Designing a minibinder against acetylglutamate kinase

How does a small helical protein hold a surface where oily and charged side chains lie side by side? The site on this bacterial acetylglutamate kinase mixes tryptophan, leucine and alanine with glutamate, aspartate and arginine, so a binder must cover nonpolar surface without stranding a charge. All structures and outcomes here come from computer prediction, not from laboratory measurement.

Target sequence: MDLRPDRRLHPHQRRLHDVSGSGPLVVKVGGSTLGAADTTFHDIAMLDRAGERPIVVHGGGAEASRWLDAMGIESRFIDGLRATDERALPVIVAVFAGLVNKRIVSALNAAGARAAGLSGADGRTLECEQRRPELGFVGTPVAAHPEAVLALRDAGFVPVVSPVGYVPNEDGDQLVNVNADEAAGWIASAVDARELVFLTDVEGVRGADDAVIPELDAASVGDLRDRGVIAGGMIPKTDACLLAAELGVPSHIIDGREAGALLDREGRGTVFPPANG

Starting binder, 74 residues: NEFLERLRELVRHRMPGVSDEELEAIMELMRRYLEKSNTKNAKRWVYHAVLLPGYDGITPEEFIKKLEERIRKQ

Computed backbone of the complex, before any changes:
């Protein structure tokens, strides 16, 4: 079976009758390409033409680190999360919602999509509360409101969402840095995604024997986490997959370094099937 | 229902020191929060809150207080 169809329906031809029945593919990408063989943006554009109408959520940690270093602001990480004080926050917002976001938009446009960038603050999409005081302006989601994202999608754009949220405040919302994997899970469940796909620089979630685990659920993730097998950046990624799965959205963690990975993902990486109910 | 039973198992797994009394208090607060808010955001938040890595070291008593605060904000 060819996962890259040669005959493609124009995205606009399906819009009138199929908004809820063809739920979007949500793709989480890093802030940069995963190497010379990474075809992700061409694959997203191809999927958009085929009627999948994807939504992109992205990270940008490496670029944020480079900019903070250039400005003389030390990057500090607590439990794998970037501490974000009043000096760092404007840089992080500008890098994520500006530079990285527009690079991805530009790459998608060059690949033949019509991409439109926004953040979790735009349209009050990703409502947060402060995660922990020692992390500073780092948020954890408490609600997702997908209307702005879906409005762009319904208009024929590929939405590109940066991981910046907001904490409501009477005097104006406080912008916060949000873990990109958490943002992707919340957005995928909020838009009733058909599937959530994480394109990563690893082959999938590895077990204690260092073999890729083809399928995981909440109990298995819990056990592997308790044993230290799931650690670091894989924790928020697997938790995002579990959240999506509990809300009916299957998830997939795959190796984005290989050409065509997004198009040809069956039998690769780690799958999180949807929970019953 | 099945969602609440999956939540119970997840809480017990993520808070292995939780007493039966504390677990029932947590489950009652989660039920009340979900009843007060008939939205998918309430389900997302309840499940995410149990998964949240930033709650490392949180006690059942502290988690109960967090749930009570969320209910008041509704």
């Amino acid at each position: 079976m060819d996962l890259r169809p040669d005959r493609r329906l124009h995205p606009h031809q399906r819009r009138l009758h199929d908004v809820s029945g063809s739920g979007p593919l949500v793709v989480k990408v890093g802030g940069s390409t995963l190497g010379a063989a990474d075809t992700t943006f061409h694959d997203i554009a191809m999927l958009d033409r085929a009627g999948e109408r994807p939504i992109v959520v992205h990270g940008g940690g490496a670029e944020a680190s480079r900019w903070l270093d250039a400005m003389g602001i030390e990057s500090r990480f607590i439990d794998g999360l970037r501490a974000t004080d009043e000096r760092a926050l404007p840089v992080i917002v500008a890098v994520f919602a500006g530079l990285v976001n527009k690079r991805i938009v530009s790459a998608l446009n060059a690949a033949g999509a019509r991409a439109a960038g926004l953040s979790g603050a735009d349209g009050r999409t990703l409502e947060c509360e402060q995660r922990r005081p020692e992390l500073g302006f780092v948020g954890t989601p408490v609600a997702a409101h997908p209307e702005a994202v879906l409005a762009l999608r319904d208009a024929g754009f590929v939405p590109v969402v940066s991981p910046v949220g907001y904490v409501p405040n009477e005097d104006g919302d406080q912008l916060v840095n949000v873990n990109a994997d958490e943002a992707a899970g919340w957005i995928a469940s909020a838009v009733d995604a058909r599937e959530l796909v994480f394109l990563t620089d690893v082959e999938g979630v590895r077990g204690a024997d260092d073999a890729v685990i083809p399928e995981l659920d909440a109990a298995s993730v819990g056990d592997l986490r308790d044993r230290g097998v799931i650690a670091g950046g894989m924790i928020p990624k697997t938790d995002a997959c579990l959240l999506a799965a509990e809300l009916g959205v299957p998830s997939h963690i795959i190796d984005g370094r290989e050409a065509g990975a997004l198009l040809d993902r069956e039998g690769r990486g780690t799958v999180f099937p949807p929970a019953n109910g | 229902n099945e969602f609440l039973e999956r939540l119970r198992e997840l809480v017990r797994h993520r808070m292995p020191g939780v007493s039966d009394e504390e677990l029932e208090a947590i489950m009652e607060l989660m039920r009340r929060y979900l009843e007060k808010s008939n939205t998918k955001n309430a389900k997302r938040w309840v499940y995410h809150a149990v998964l949240l890595p930033g709650y490392d070291g949180i006690t059942p008593e502290e988690f109960i207080k967090k749930l009570e605060e969320r209910i008041r904000k509704q």

1. Can you tell me whether D to E at position 56 improves or worsens predicted binding? It worsens it. In the starting binder, D56 on helix 3 forms a salt bridge with target R225. Glutamate keeps the charge but finds no lasting partner, perhaps because its extra carbon misplaces the carboxylate. Binder H13 also loses its hydrogen bond to target D226, and binder L52 leaves target T140. Aspartate stays.

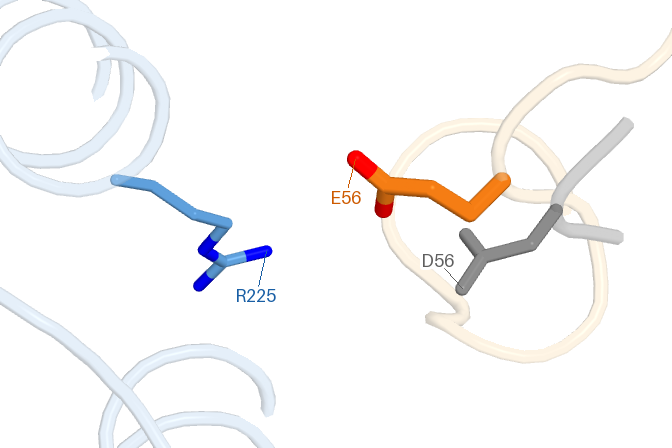
D to E at binder position 56 beside target R225, with the old side chain gray, the new one orange and target residues blue. Throughout, dashed lines are the polar contacts of just the one model drawn; a bond that most other predictions lack is treated as absent in the text.

2. Would R to N at position 6 make the binder better? Probably not; the prediction is worse. R6, on helix 1, lies against target E246 and pairs with its charge, whereas the short, neutral asparagine only grazes it. Binder H13 also loses a hydrogen bond to the backbone of target G222. In this setting, the losses seem to outweigh new contacts from binder Y55 and R70. Arginine stays.

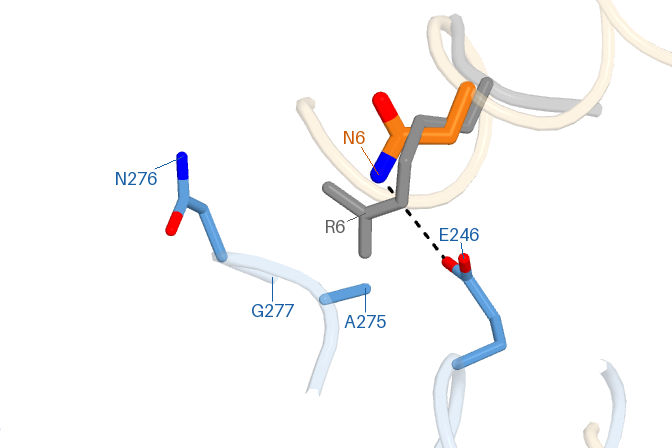
R to N at binder position 6, with target E246, A275 and N276.

3. Is Y to V at position 47 worth making? Probably, yes; a large gain in binding is predicted. Y47, on helix 3, rests on target L242, L243 and E246. Valine gives up L242 but reaches L247, and binder L51 now meets target L243 too. A compact nonpolar side chain may let the helix settle among these leucines better than a bulky ring does, even though helix 1 loses some contacts. This mutant becomes the best design so far.

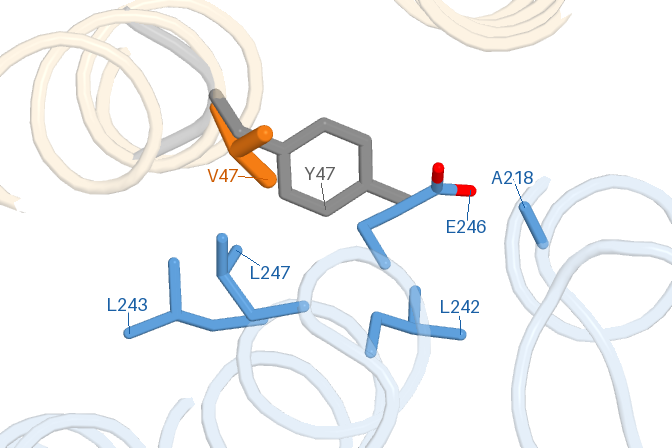
Y to V at binder position 47, with target L242, L243, E246 and L247.

4. Does R to K at position 44 improve or worsen predicted binding? It worsens it greatly. R44, on helix 3, lies against target W186, S189, A190 and L247, and hydrogen-bonds to the side chain and backbone of S189. Lysine loses those bonds and the A190 contact, while binder H48 lets go of target T140 and E182. The charge is unchanged, so arginine's flat, hydrogen-bonding guanidinium group is probably what matters. R44 stays.

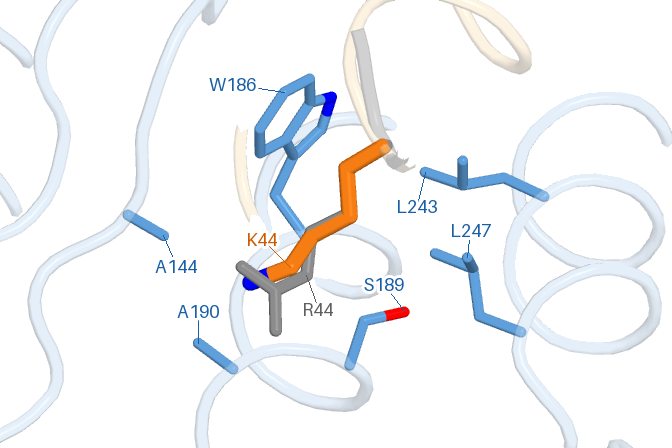
R to K at binder position 44, with target W186, S189, A190 and L247.

5. Would R to V at position 6 make the binder better? Probably not; it is predicted to be far worse. In the best design so far, R6 touches target E246 and A275 and forms a salt bridge with E246. Valine hardly reaches E246. Asparagine also lacks the bridge and costs less, though in an earlier design, so valine's branched, nonpolar shape may be an added liability here. The mutation is dropped.

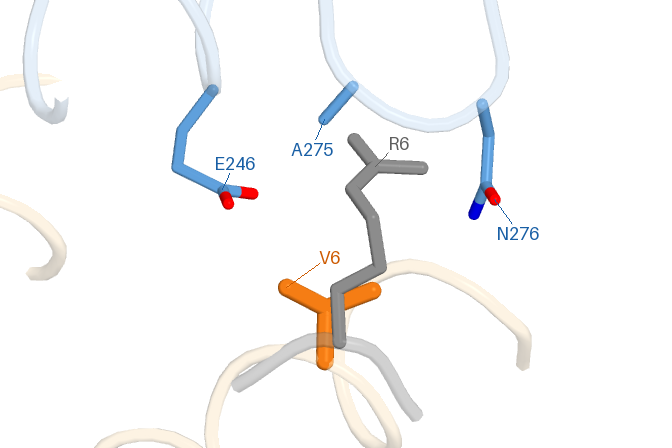
R to V at binder position 6, with target E246, A275 and N276.

6. What about H to I at position 13: is it worth it? Probably, yes; binding is predicted to rise. By now H13, on helix 1, rests only on target A219, while isoleucine covers both A218 and A219. Alanines offer no side-chain hydrogen bonds, so broader nonpolar contact plausibly suits them. Binder R6 leaves target A275 and binder L51 leaves target D239, but I13 joins V47 in the best design so far.

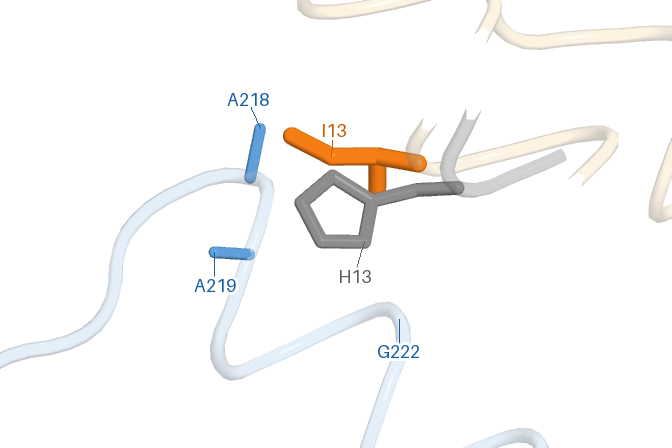
H to I at binder position 13, with target A218, A219 and G222.

7. Can you tell me whether L to R at position 10 helps or hurts predicted binding? It hurts. L10, on helix 1, sits against target E246. Arginine keeps that contact, adds a salt bridge to it and reaches target A218, while binder R70 loses target V142. These contacts do not readily explain the decline, though crowding a second positive charge beside binder R6 might. Leucine stays.

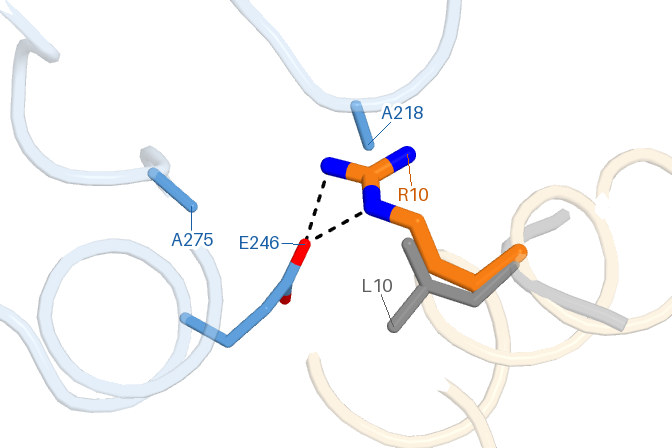
L to R at binder position 10, with target A218, E246 and A275.

8. Would K to R at position 66 make the binder better? Probably not; the prediction looks unchanged. K66, on helix 4, only brushes target E129 in the best design so far, and arginine makes no consistent contact. There seems to be little at stake in this exchange of positive side chains, and lysine is kept.

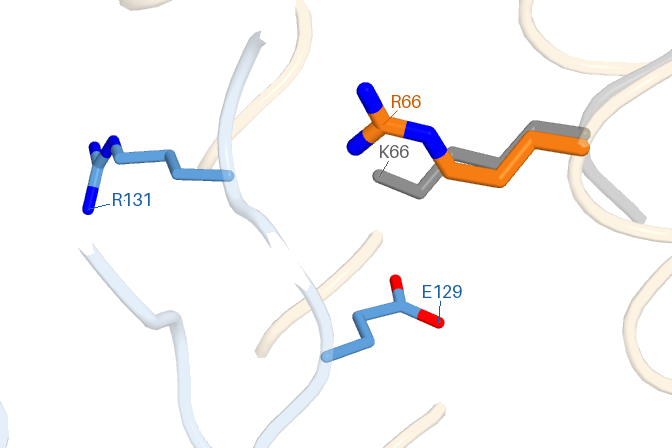
K to R at binder position 66, with target E129 and R131.

9. Is P to A at position 53 worth a try? Probably, yes; stronger binding is expected. Neither residue keeps contact with the target, so the effect appears indirect. Proline cannot donate a backbone hydrogen bond, and alanine may let helix 3 take a more favorable shape. Binder H48 gains a hydrogen bond to target E182, and binder R6 bonds to the backbone of target E246 and regains A275, although binder L10 leaves E246. A53 is carried forward with V47 and I13.

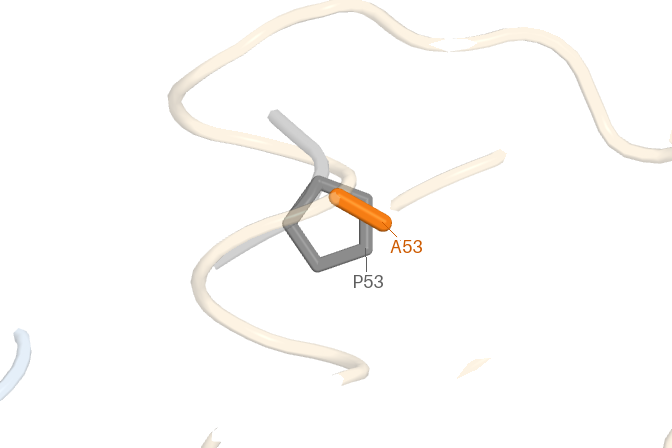
P to A at binder position 53, with no target residue near enough to draw.

10. Does I to Y at position 13 improve or worsen predicted binding? Neither; it looks neutral. Tyrosine covers target A218 and A219 just as isoleucine does, suggesting that either a ring or an aliphatic chain can serve if it spans both. Binder V47 loses target L247 and binder H48 its hydrogen bond to target E182, with no clear net cost. Isoleucine stays.

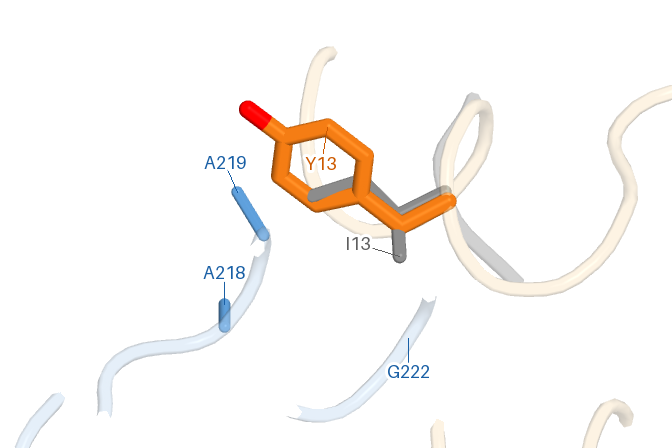
I to Y at binder position 13, with target A218, A219 and G222.

11. Would R to N at position 6 make the present design better? Probably not; predicted binding is about the same. Arginine's salt bridge and backbone hydrogen bond with target E246 give way to glancing contacts with E246, A275 and N276. The same mutation sets the starting design back, so the improved interface may depend less on this bridge. R6 is retained.

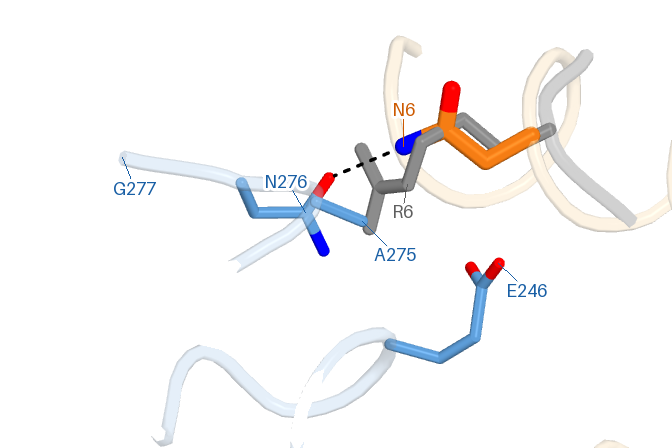
R to N at binder position 6 in the updated design, with target E246, A275 and N276.

12. How about K to F at position 40: is it worth it? Not for binding; no change is expected. K40, on helix 3, forms a salt bridge with target D192. Phenylalanine gives that up and merely skims target R4. The ion pair may be worth little because water competes for both charges. Lysine stays.

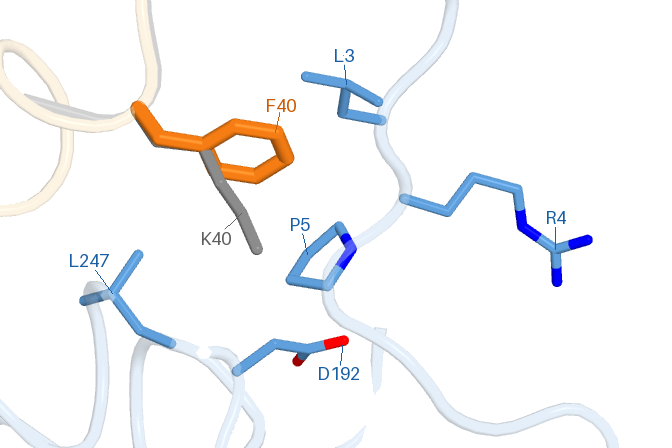
K to F at binder position 40, with target R4, D192 and L247.

13. Can you tell me whether K to Q at position 40 raises or lowers predicted binding? Neither, it seems. Glutamine also loses the bridge to target D192 and makes only faint contact with target L247. With aromatic and polar replacements both tolerated, the charge here appears dispensable. The best design so far is unchanged.

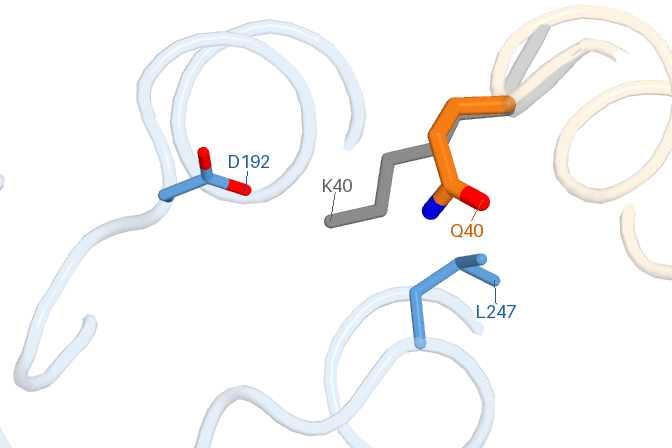
K to Q at binder position 40, with target D192 and L247.

14. Would Y to Q at position 55 make the binder better? Probably not; the prediction hardly moves. Y55, on helix 3, leans on target I235 and hydrogen-bonds to the backbone of target D79. Glutamine keeps I235 and bonds instead to target R131 and D239, while binder R6 and H48 each lose a hydrogen bond. One polar arrangement appears to replace another of similar value. Tyrosine stays.

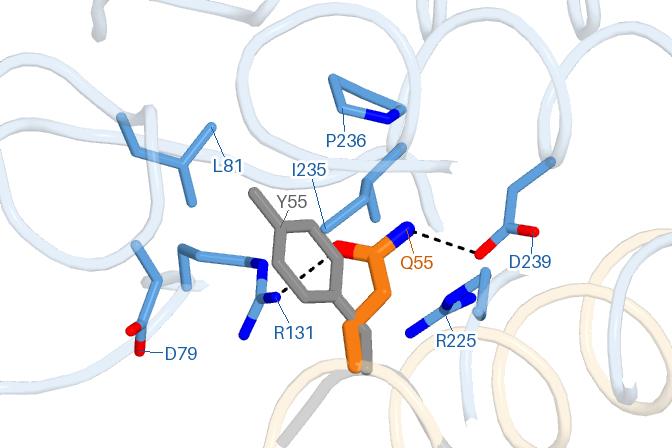
Y to Q at binder position 55, with target D79, R131, I235 and D239.

15. Is L to M at position 10 worth making? Not for binding, which is predicted to hold level. L10 now only grazes target A218, whereas the flexible methionine reaches target E246. Binder R6 trades its hydrogen bond to the E246 backbone for closer packing on that residue. Either uncharged side chain seems acceptable, and leucine is kept.

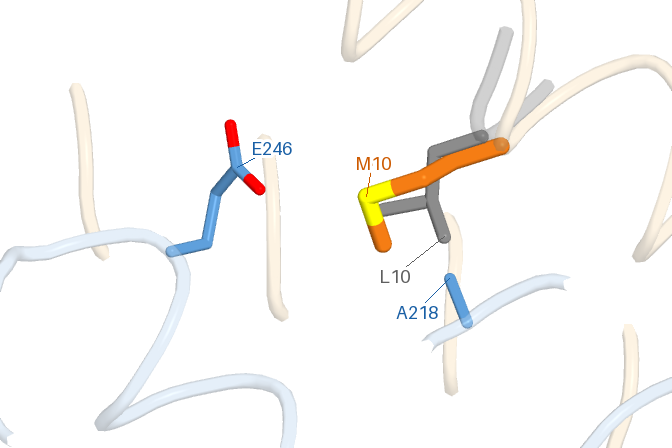
L to M at binder position 10, with target A218 and E246.

The best design overall carries Y to V at position 47, H to I at position 13 and P to A at position 53. It is predicted to bind far better than the starting design, with a confidently modelled interface.

Final sequence: NEFLERLRELVRIRMPGVSDEELEAIMELMRRYLEKSNTKNAKRWVVHAVLLAGYDGITPEEFIKKLEERIRKQ

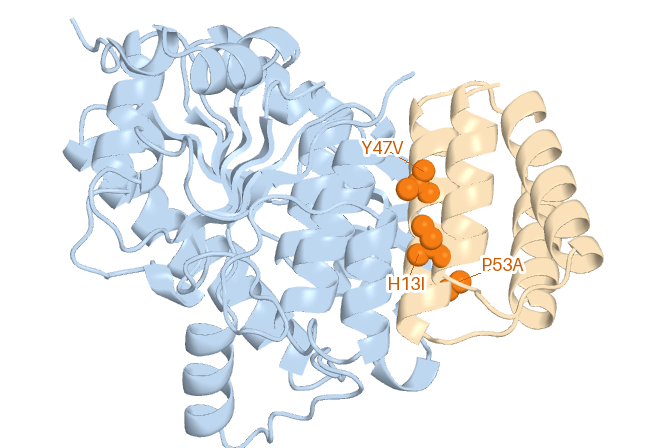
The final complex, with the target pale blue, the binder pale orange and the side chains that differ from the start as orange spheres.

What does this target want from a binder? The predictions favor an interface carried mainly by helix 3, with arginine at position 44 bonding to target S189 beside W186, and a compact valine at 47 against target L243 and L247. Binder N41, W45, H48 and L51 add contacts, though their individual worth is untested. Alanine is favored over proline at 53, and aspartate over glutamate at 56, where it finally pairs with target R131 and R132.

On helix 1, the predictions favor isoleucine or tyrosine at 13 over target A218 and A219, and leucine or methionine at 10. Arginine is the safest choice at 6, although the improved design tolerates asparagine. Positions 40, 55 and 66 accept the replacements tried. The predictions argue against lysine at 44, tyrosine at 47, valine at 6 and arginine at 10, and against assuming that an added salt bridge makes a better binder.